Substitutions in an antibody Fv directed at MqsR

The surface covered by this antibody Fv comprised the N-terminal loop, the adjoining helix and a loop near the C-terminus of the motility quorum-sensing regulator MqsR from Pseudomonadota. All structures and binding effects were computed, and none was tested experimentally.

Target sequence: MEKRSAHYDLDDIKDVVARLGIRAFTRSSIDGGAEMGLASREMIAVVLGVERGMFYKSMTTYQDHKVWQDVYHVPTRAGPAYVKFTLRSSGSVVISFKRL

Starting design: VH: QVQLVQSGAEVKKPGASVKVSCKASGYSLTNDLVHWVRQAPGQGLEWMGRINFRLYVIKYAPRLQDRVTMTRDTSTSTVYMELSSLRSEDTAVYYCARTSAFPSDDDKEKFYWGQGTTVTVSS VL: DVVMTQSPLSLPVTLGQPASISCKSSQSLLDGNGDNDLNWFQQRPGQSPRRLIYKASNRASGVPDRFSGSGSGTDFTLKISRVEAEDVGVYYCMQDVQFPYTFGQGTRLEIK

A model of the two together, with the target as the first chain:
């Protein structure tokens, strides 16, 4: 399923990232940012700089229609990034960070 | 059916603190914002802040941020508001209210209020 | 802070007649999605408030269709097409476009 409005409050997501730093990122999102050549500090700064106008879409998987994922297209010094937010039970909120 | 039950009335002296609880009955607050709003006698409504229950992200009204603390207990679906350094002008009915934490969720469009907690601060 | 100014502050109305309450904000309430983040609440005597209208013009669930909201930017109106006895109380507008959220001073509706 897809929709054209964000499912999660962006300011609250950014506040979690500010509080937890890199611990707000899944391992796969850390690896994706590293493949772009970005350090952990830079990935955090990129997420803290996300604006509502960078929103692309919200989506679920076929197997889990109750879990929404918000996708943003975010400029970085290493080119545009595909950044995806959701709420993991682990406390992680950044589940994708990779080259667009 | 969502029902928010608040703790009972409090009488406090200036300089003390008060902690008001707000518990969801028959419902989990996991996907909710919980707001705190107060109303002094014969006065209008003043927003004090809100907590995103799942994310534990809190926004305080700047005028109160040095004296107000919001906390949660996930195991009991309870939110607490603590106001310190009480003054006589803090005498009010304190309400909790919930909305959905999801901006695009239709459930966000419902505001459910607790019954209110009277806090009296007298010298 | 965004200042919310209601008028009138006291509104005596004859049963069955329309009522109208104005709310003006010191800043635009348009958010990044083009929505007006303006709410209307009703507080009946001795009760907790309840939300009537959200995003300027949408009725909350369970609110009678005699209540309607309109307006954009900084000027908003709550209308009751036919006032009933149960409508007695105080009506508040509230903005939730930016922190801190702020209320108007309230409009007391009474049956005359």
């Amino acid at each position: 399923m897809e929709k054209r409005s964000a499912h999660y409050d962006l300011d609250d997501i950014k506040d979690v990232v500010a509080r937890l730093g890199i611990r707000a990122f899944t391992r796969s999102s850390i690896d994706g940012g590293a493949e772009m050549g970005l350090a952990s500090r830079e990935m955090i700064a990129v997420v803290l700089g996300v604006e509502r106008g960078m929103f692309y879409k919200s989506m679920t998987t076929y197997q889990d229609h109750k879990v929404w994922q918000d996708v943003y297209h975010v400029p970085t010094r290493a080119g545009p990034a595909y950044v995806k937010f959701t709420l993991r039970s682990s406390g992680s909120v950044v589940i994708s960070f990779k080259r667009l | 059916q969502v029902q928010l039950v608040q703790s009972g009335a409090e009488v406090k002296k200036p300089g003390a603190s008060v902690k008001v609880s707000c518990k969801a009955s028959g419902y989990s607050l996991t996907n909710d914002l919980v707001h705190w709003v107060r109303q002094a006698p014969g006065q209008g409504l003043e927003w004090m802040g809100r907590i995103n229950f799942r994310l534990y992200v809190i926004k305080y009204a700047p005028r109160l941020q040095d004296r107000v603390t919001m906390t949660r207990d996930t195991s009991t679906s309870t939110v607490y508001m603590e106001l310190s350094s009480l003054r006589s002008e803090d005498t009010a009915v304190y309400y909790c209210a919930r909305t959905s934490a999801f901006p695009s969720d239709d459930d966000k469009e419902k505001f459910y209020w607790g019954q209110g907690t009277t806090v009296t601060v007298s010298s | 802070d965004v200042v919310m100014t209601q008028s009138p502050l006291s509104l005596p109305v004859t049963l069955g007649q329309p009522a109208s309450i104005s709310c003006k904000s010191s800043q635009s309430l348009l958010d990044g999605n083009g929505d007006n983040d303006l709410n209307w609440f009703q507080q009946r005597p001795g009760q907790s408030p309840r939300r009537l209208i959200y995003k300027a013009s949408n009725r909350a669930s369970g609110v009678p269709d005699r209540f309607s909201g309109s307006g954009s930017g900084t000027d908003f109106t709550l209308k009751i097409s036919r006032v009933e006895a149960e409508d007695v109380g105080v009506y508040y507008c509230m903005q939730d476009v930016q922190f801190p959220y702020t209320f108007g001073q309230g409009t007391r509706l009474e049956i005359k």

Binder residues carry the prefix H: (heavy) or L: (light) and are numbered sequentially along each chain; unprefixed residues belong to MqsR. Each variant was built on and compared with the template, the best design up to that point.

In the starting model, CDR-H2 faced the helix. H:R50 and H:K59 formed salt bridges with D12 and D15, respectively, and H:N52 hydrogen-bonded to D12. H:L55 and H:V57 lay against the helix, and H:R54 against L87. CDR-H3 met the N-terminal loop through H:F102, H:P103 and H:S104.

Variant 1. When we introduced H:L55Y + H:F102Y, we saw far looser predicted binding. H:L55 had nestled among D12, V16 and L87 and made a backbone hydrogen bond to R19, while H:F102 had rested against H7 and Y8. Both tyrosines added bulk and polarity at packed positions, but the variant could not be placed reliably on the target, and their effects were not separable.

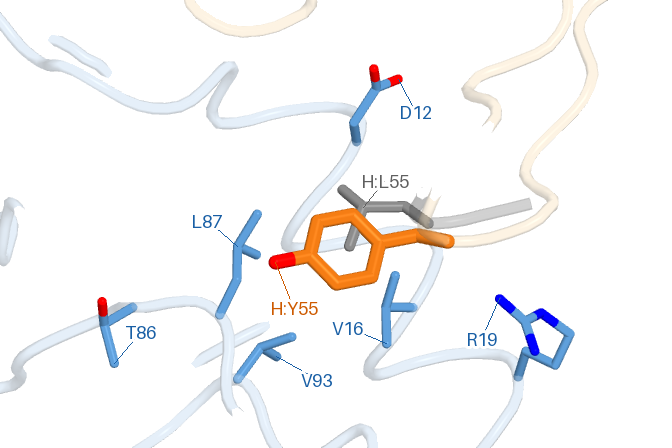
H:L55Y, overlaid on the template's pose near D12, V16, R19, T86, L87 and V93, with the old side chain gray, the new one orange and target residues blue. These views use one predicted model apiece and draw its polar contacts as dashes; some don't hold up in repeat predictions, and the text doesn't count them.

Variant 2. The main point about H:F102Y alone was that it greatly weakened the modeled interaction. It added only a hydroxyl to the ring beside H7 and Y8, yet no dependable binding mode emerged. That polar group was possibly hard to accommodate with the rest of this template unchanged.

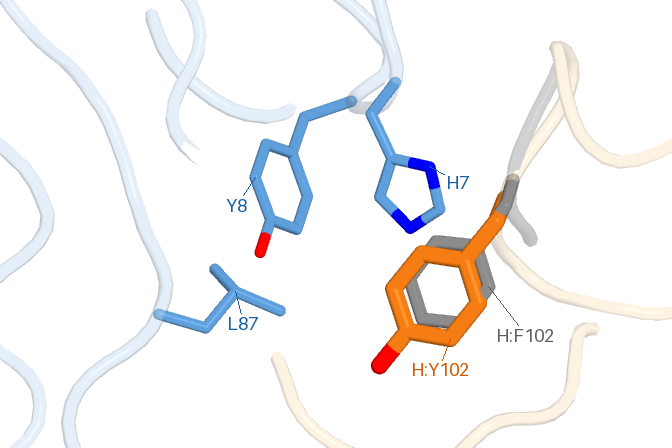
H:F102Y with target residues H7, Y8 and L87.

Variant 3. In essence, H:S104D + L:G32S pushed predicted binding upward. In CDR-H3, the serine's hydrogen bond to K3 became a salt bridge from H:D104, which also lay against H7. In CDR-L1, L:S32 reached R52, where glycine had made no lasting contact. Charge pairing and the added light-chain contact could each have helped, and both substitutions entered the template.

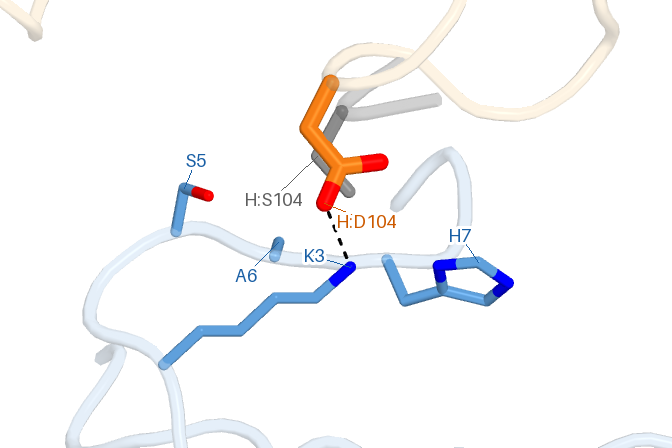
H:S104D with target residues K3, S5, A6 and H7.

Variant 4. On introducing H:Y56D + H:V57E, we obtained much looser computed binding. H:Y56 had only grazed R19, whereas H:V57 had sat against D12 and D15. The new complex was unresolved, but two carboxylates facing this acidic helix would plausibly be repelled.

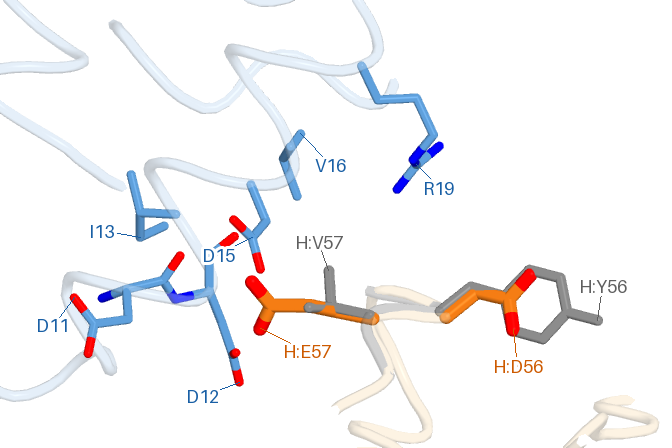
H:Y56D + H:V57E, overlaid on the template's pose near D11, D12, I13, D15, V16 and R19.

Variant 5. The finding for H:F102M was that it severely weakened the predicted interaction. Methionine kept the position hydrophobic but gave no trustworthy model of the complex. This suggested that H7 and Y8 were better matched by a flat, rigid ring than by a flexible chain.

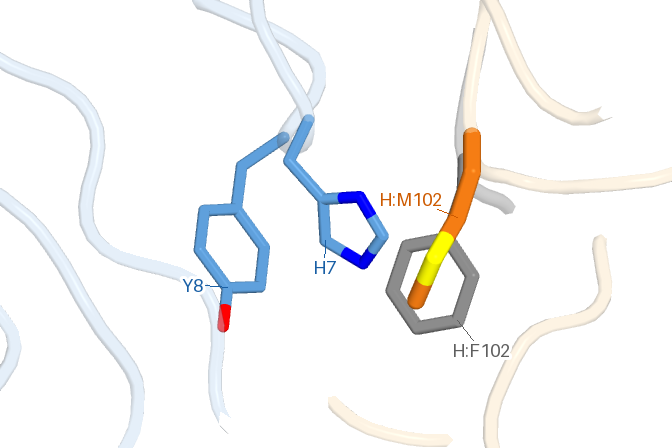
H:F102M with target residues H7 and Y8.

Variant 6. Basically, H:Y56T drove predicted binding sharply downward. The tyrosine's marginal contact with R19 did not explain so large a loss, and the variant's placement was uncertain. The ring may instead have supported the shape of CDR-H2.

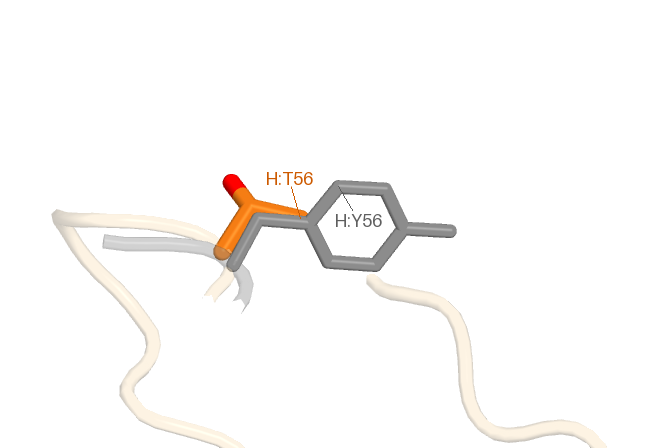
H:Y56T, with no target residue close enough to be drawn.

Variant 7. With H:R50K + H:L55N introduced, modeled binding was far looser. No reliable interface replaced the H:R50 salt bridge to D12 or the H:L55 contacts with D12, V16 and L87. Lysine kept the charge but lacked arginine's reach and forked hydrogen-bonding group, while asparagine put an amide at a largely nonpolar site. Either could have been responsible.

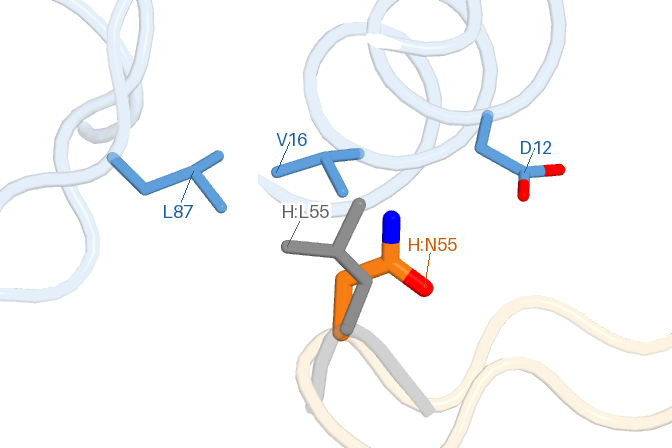
H:L55N, overlaid on the template's pose near D12, V16 and L87.

Variant 8. The point to note about H:V57Y + H:D104Y was that it greatly weakened the computed interaction. One large ring replaced the compact valine beside D12 and D15, and another removed the charge paired with K3. Crowding and the loss of that pairing were both plausible causes, although the new contacts could not be assigned.

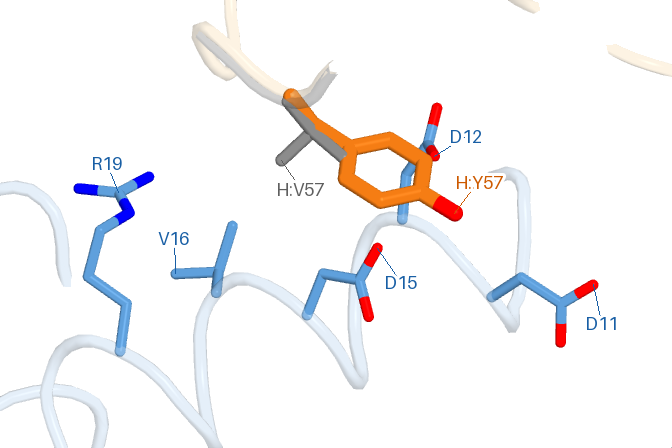
H:V57Y, overlaid on the template's pose near D11, D12, D15, V16 and R19.

Variant 9. Overall, H:R54I + H:F102Y moved predicted binding neither clearly up nor down, and the template was retained. H:I54 only brushed L87, and H:Y102 kept the contact with H7 but not Y8. H:L55 lost V16, L87 and its bond to R19, meeting I13 instead. H:N31 gained a hydrogen bond to the H7 backbone, and H:N52 settled against D12. This rearrangement apparently offset the tyrosine's cost, although the template had also changed since variant 2.

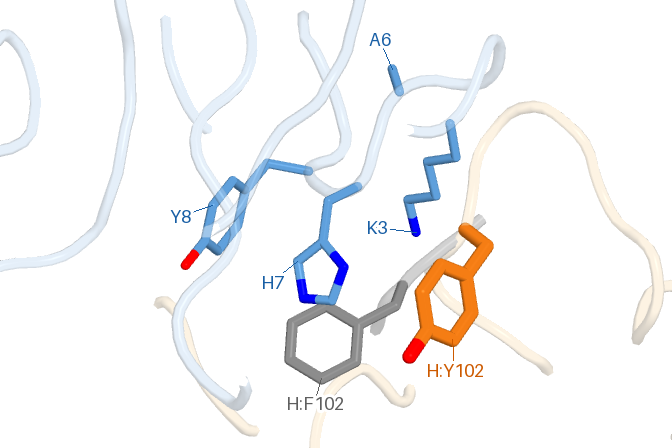
H:F102Y with target residues K3, A6, H7 and Y8.

Variant 10. When we introduced H:F102Y + H:D107E, predicted binding became far looser. No binding mode was well supported. H:D107 had lacked a stable target contact and glutamate preserved its charge, so the altered ring beside H7 and Y8 was the likelier cause. Tolerance of this tyrosine in variant 9 may therefore have depended on H:R54I.

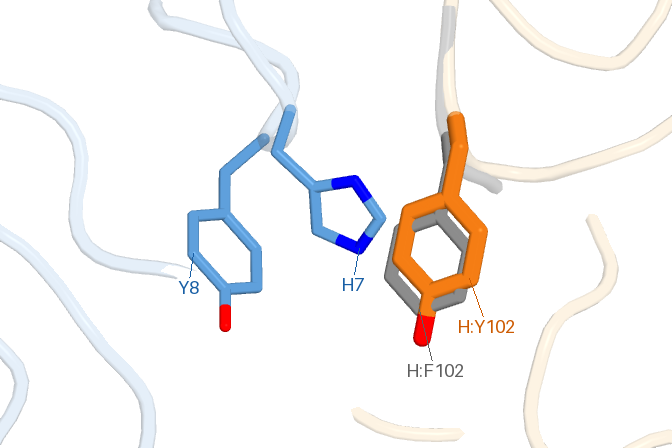
H:F102Y with target residues H7 and Y8.

Variant 11. The main point about H:R50N was that it severely weakened the modeled interaction. The short, neutral asparagine could not reproduce the salt bridge to D12, and the complex was poorly defined. The arginine probably helped anchor CDR-H2 on the helix.

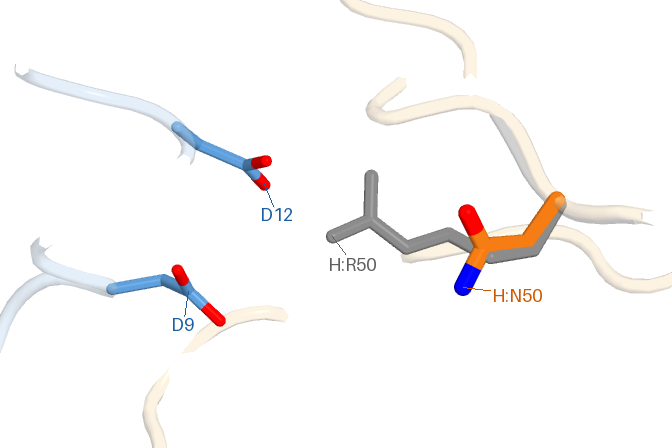
H:R50N, overlaid on the template's pose near D9 and D12.

Variant 12. In short, H:Y56R + H:P103G pushed computed binding steeply downward. H:Y56 had skimmed R19, and H:P103 had fitted against Y8 and D9; the variant had no convincing orientation. Arginine may have disturbed CDR-H2 or been repelled by R19, while glycine removed both the contact surface and the backbone rigidity of proline.

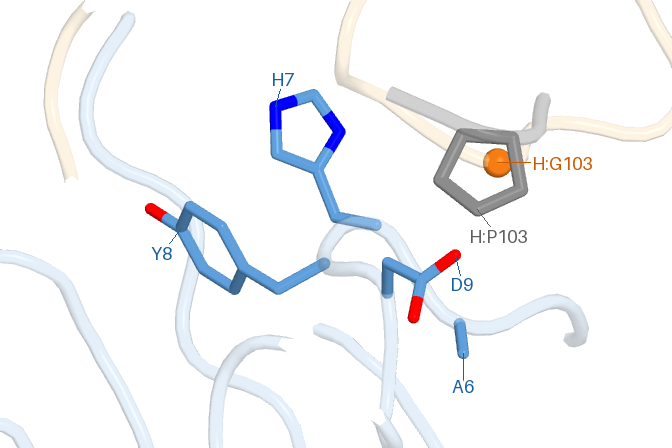
H:P103G with target residues A6, H7, Y8 and D9.

Variant 13. Introducing H:A101K gave much looser predicted binding. The alanine had lightly touched D9, so lysine might have offered a salt bridge, but no credible complex resulted. There was perhaps too little room for a long, charged side chain in this part of CDR-H3.

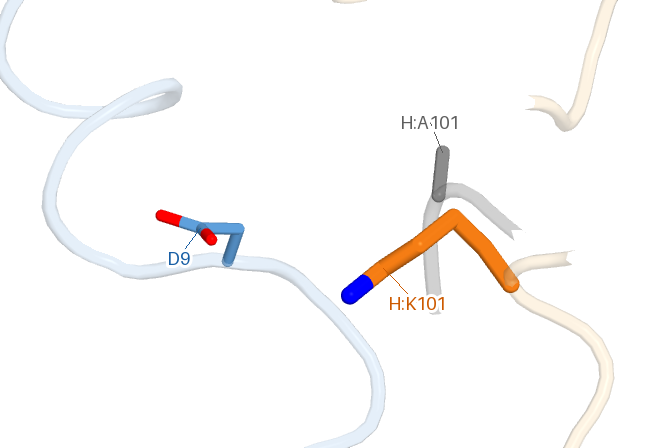
H:A101K, overlaid on the template's pose near D9.

Variant 14. The finding for H:D105Q + H:D107A was that it strengthened the predicted interaction, and both substitutions were carried forward. Neither aspartate had held a persistent target contact. Afterward, H:Q105 just reached H7, and H:A107 still made none. These contacts explained little; removing two charges from an acidic CDR-H3 may have eased repulsion within the loop or with the target.

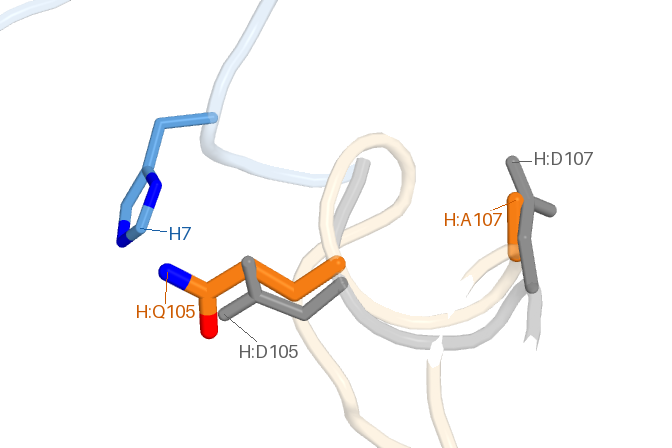
H:D105Q + H:D107A with target residue H7.

Variant 15. Basically, H:D104L sent modeled binding far downward. In this template, H:D104 had formed a salt bridge with K3 and a hydrogen bond with H7. A leucine side chain could supply neither, and the variant was not reliably positioned. The site appeared to favor a small polar residue.

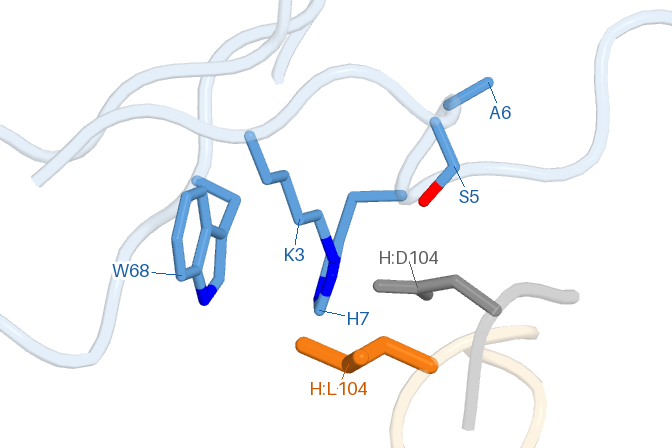
H:D104L with target residues K3, S5, A6, H7 and W68.

Variant 16. When we introduced H:R50N + H:P103I, we saw far looser computed binding. The Fv shifted on the target: H:N50 lost the link to D12, H:I103 no longer engaged Y8 or D9, and H:L55 and H:V57 also parted from D12. H:R50N had been very costly alone, so the isoleucine's share remained unknown.

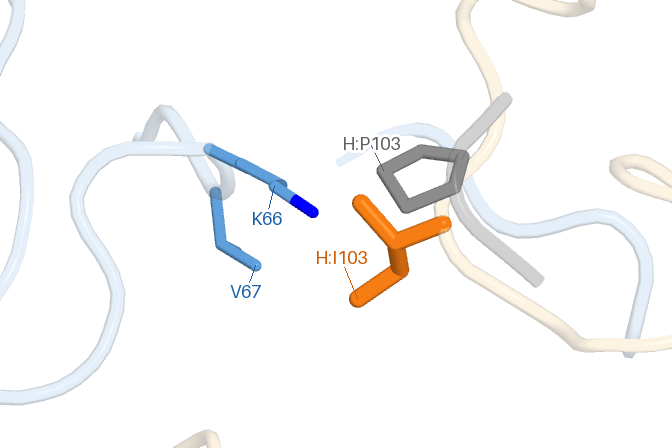
H:P103I near K66 and V67, with the template overlaid on the variant's pose.

Variant 17. The point to note about H:L55S + H:D104L was that it greatly weakened the predicted interaction. Serine offered little nonpolar surface to V16 and L87, and leucine again removed the charge facing K3. The bound arrangement was uncertain, and because H:D104L alone had caused a large loss, the serine's effect could not be judged.

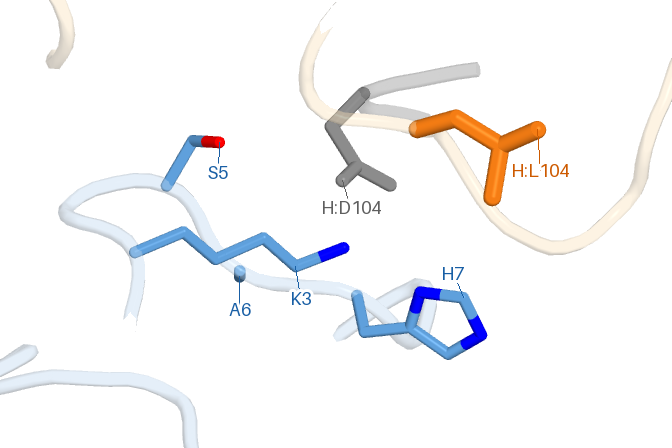
H:D104L, overlaid on the template's pose near K3, S5, A6 and H7.

Variant 18. In essence, H:L33N pushed predicted binding upward, and it joined the template. This CDR-H1 position made only glancing contact with D12 before and after, so no new contact explained the gain. A polar amide may have suited the surroundings of that carboxylate better than leucine did.

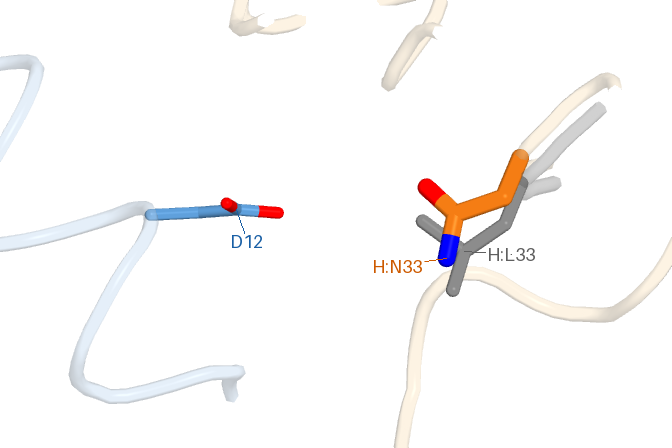
H:L33N with target residue D12.

Variant 18 was the best design overall. It carried H:L33N + H:S104D + H:D105Q + H:D107A + L:G32S, had a confidently modeled interface and was predicted to bind far better than the starting design.

Final design: VH: QVQLVQSGAEVKKPGASVKVSCKASGYSLTNDNVHWVRQAPGQGLEWMGRINFRLYVIKYAPRLQDRVTMTRDTSTSTVYMELSSLRSEDTAVYYCARTSAFPDQDAKEKFYWGQGTTVTVSS VL: DVVMTQSPLSLPVTLGQPASISCKSSQSLLDSNGDNDLNWFQQRPGQSPRRLIYKASNRASGVPDRFSGSGSGTDFTLKISRVEAEDVGVYYCMQDVQFPYTFGQGTRLEIK

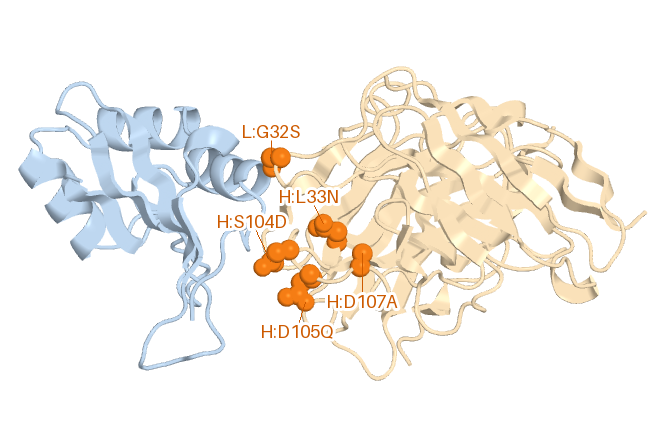
The final complex, with MqsR pale blue, the Fv pale orange and side chains that differ from the start as orange spheres.

On the MqsR helix, the predictions favored basic and polar partners for the acidic residues: H:R50 and H:N52 at D12, and H:K59 at D15. Beside them, aliphatic H:L55 lay against D12, V16 and L87, compact H:V57 against D12 and D15, and H:R54 against L87. H:L55 and H:Y56 made backbone hydrogen bonds to R19. Of these residues, only H:R50 and H:Y56 were varied singly, and H:N52 and H:K59 were never varied.

At the N-terminal loop, the predictions favored aromatic H:F102 against H7 and Y8, rigid H:P103 against Y8 and D9, and acidic H:D104 at K3 and H7. Around the rim, they preferred polar H:N33 and the neutral pair H:Q105 and H:A107, while L:S32 added a contact with R52 whose separate value was unknown.

The models argued against replacing H:R50 or H:Y56, putting lysine in place of H:A101 or making H:D104 hydrophobic. They also disfavored an acidic pair in CDR-H2 opposite the acidic helix, and methionine in place of H:F102, where even tyrosine was tolerated only alongside H:R54I.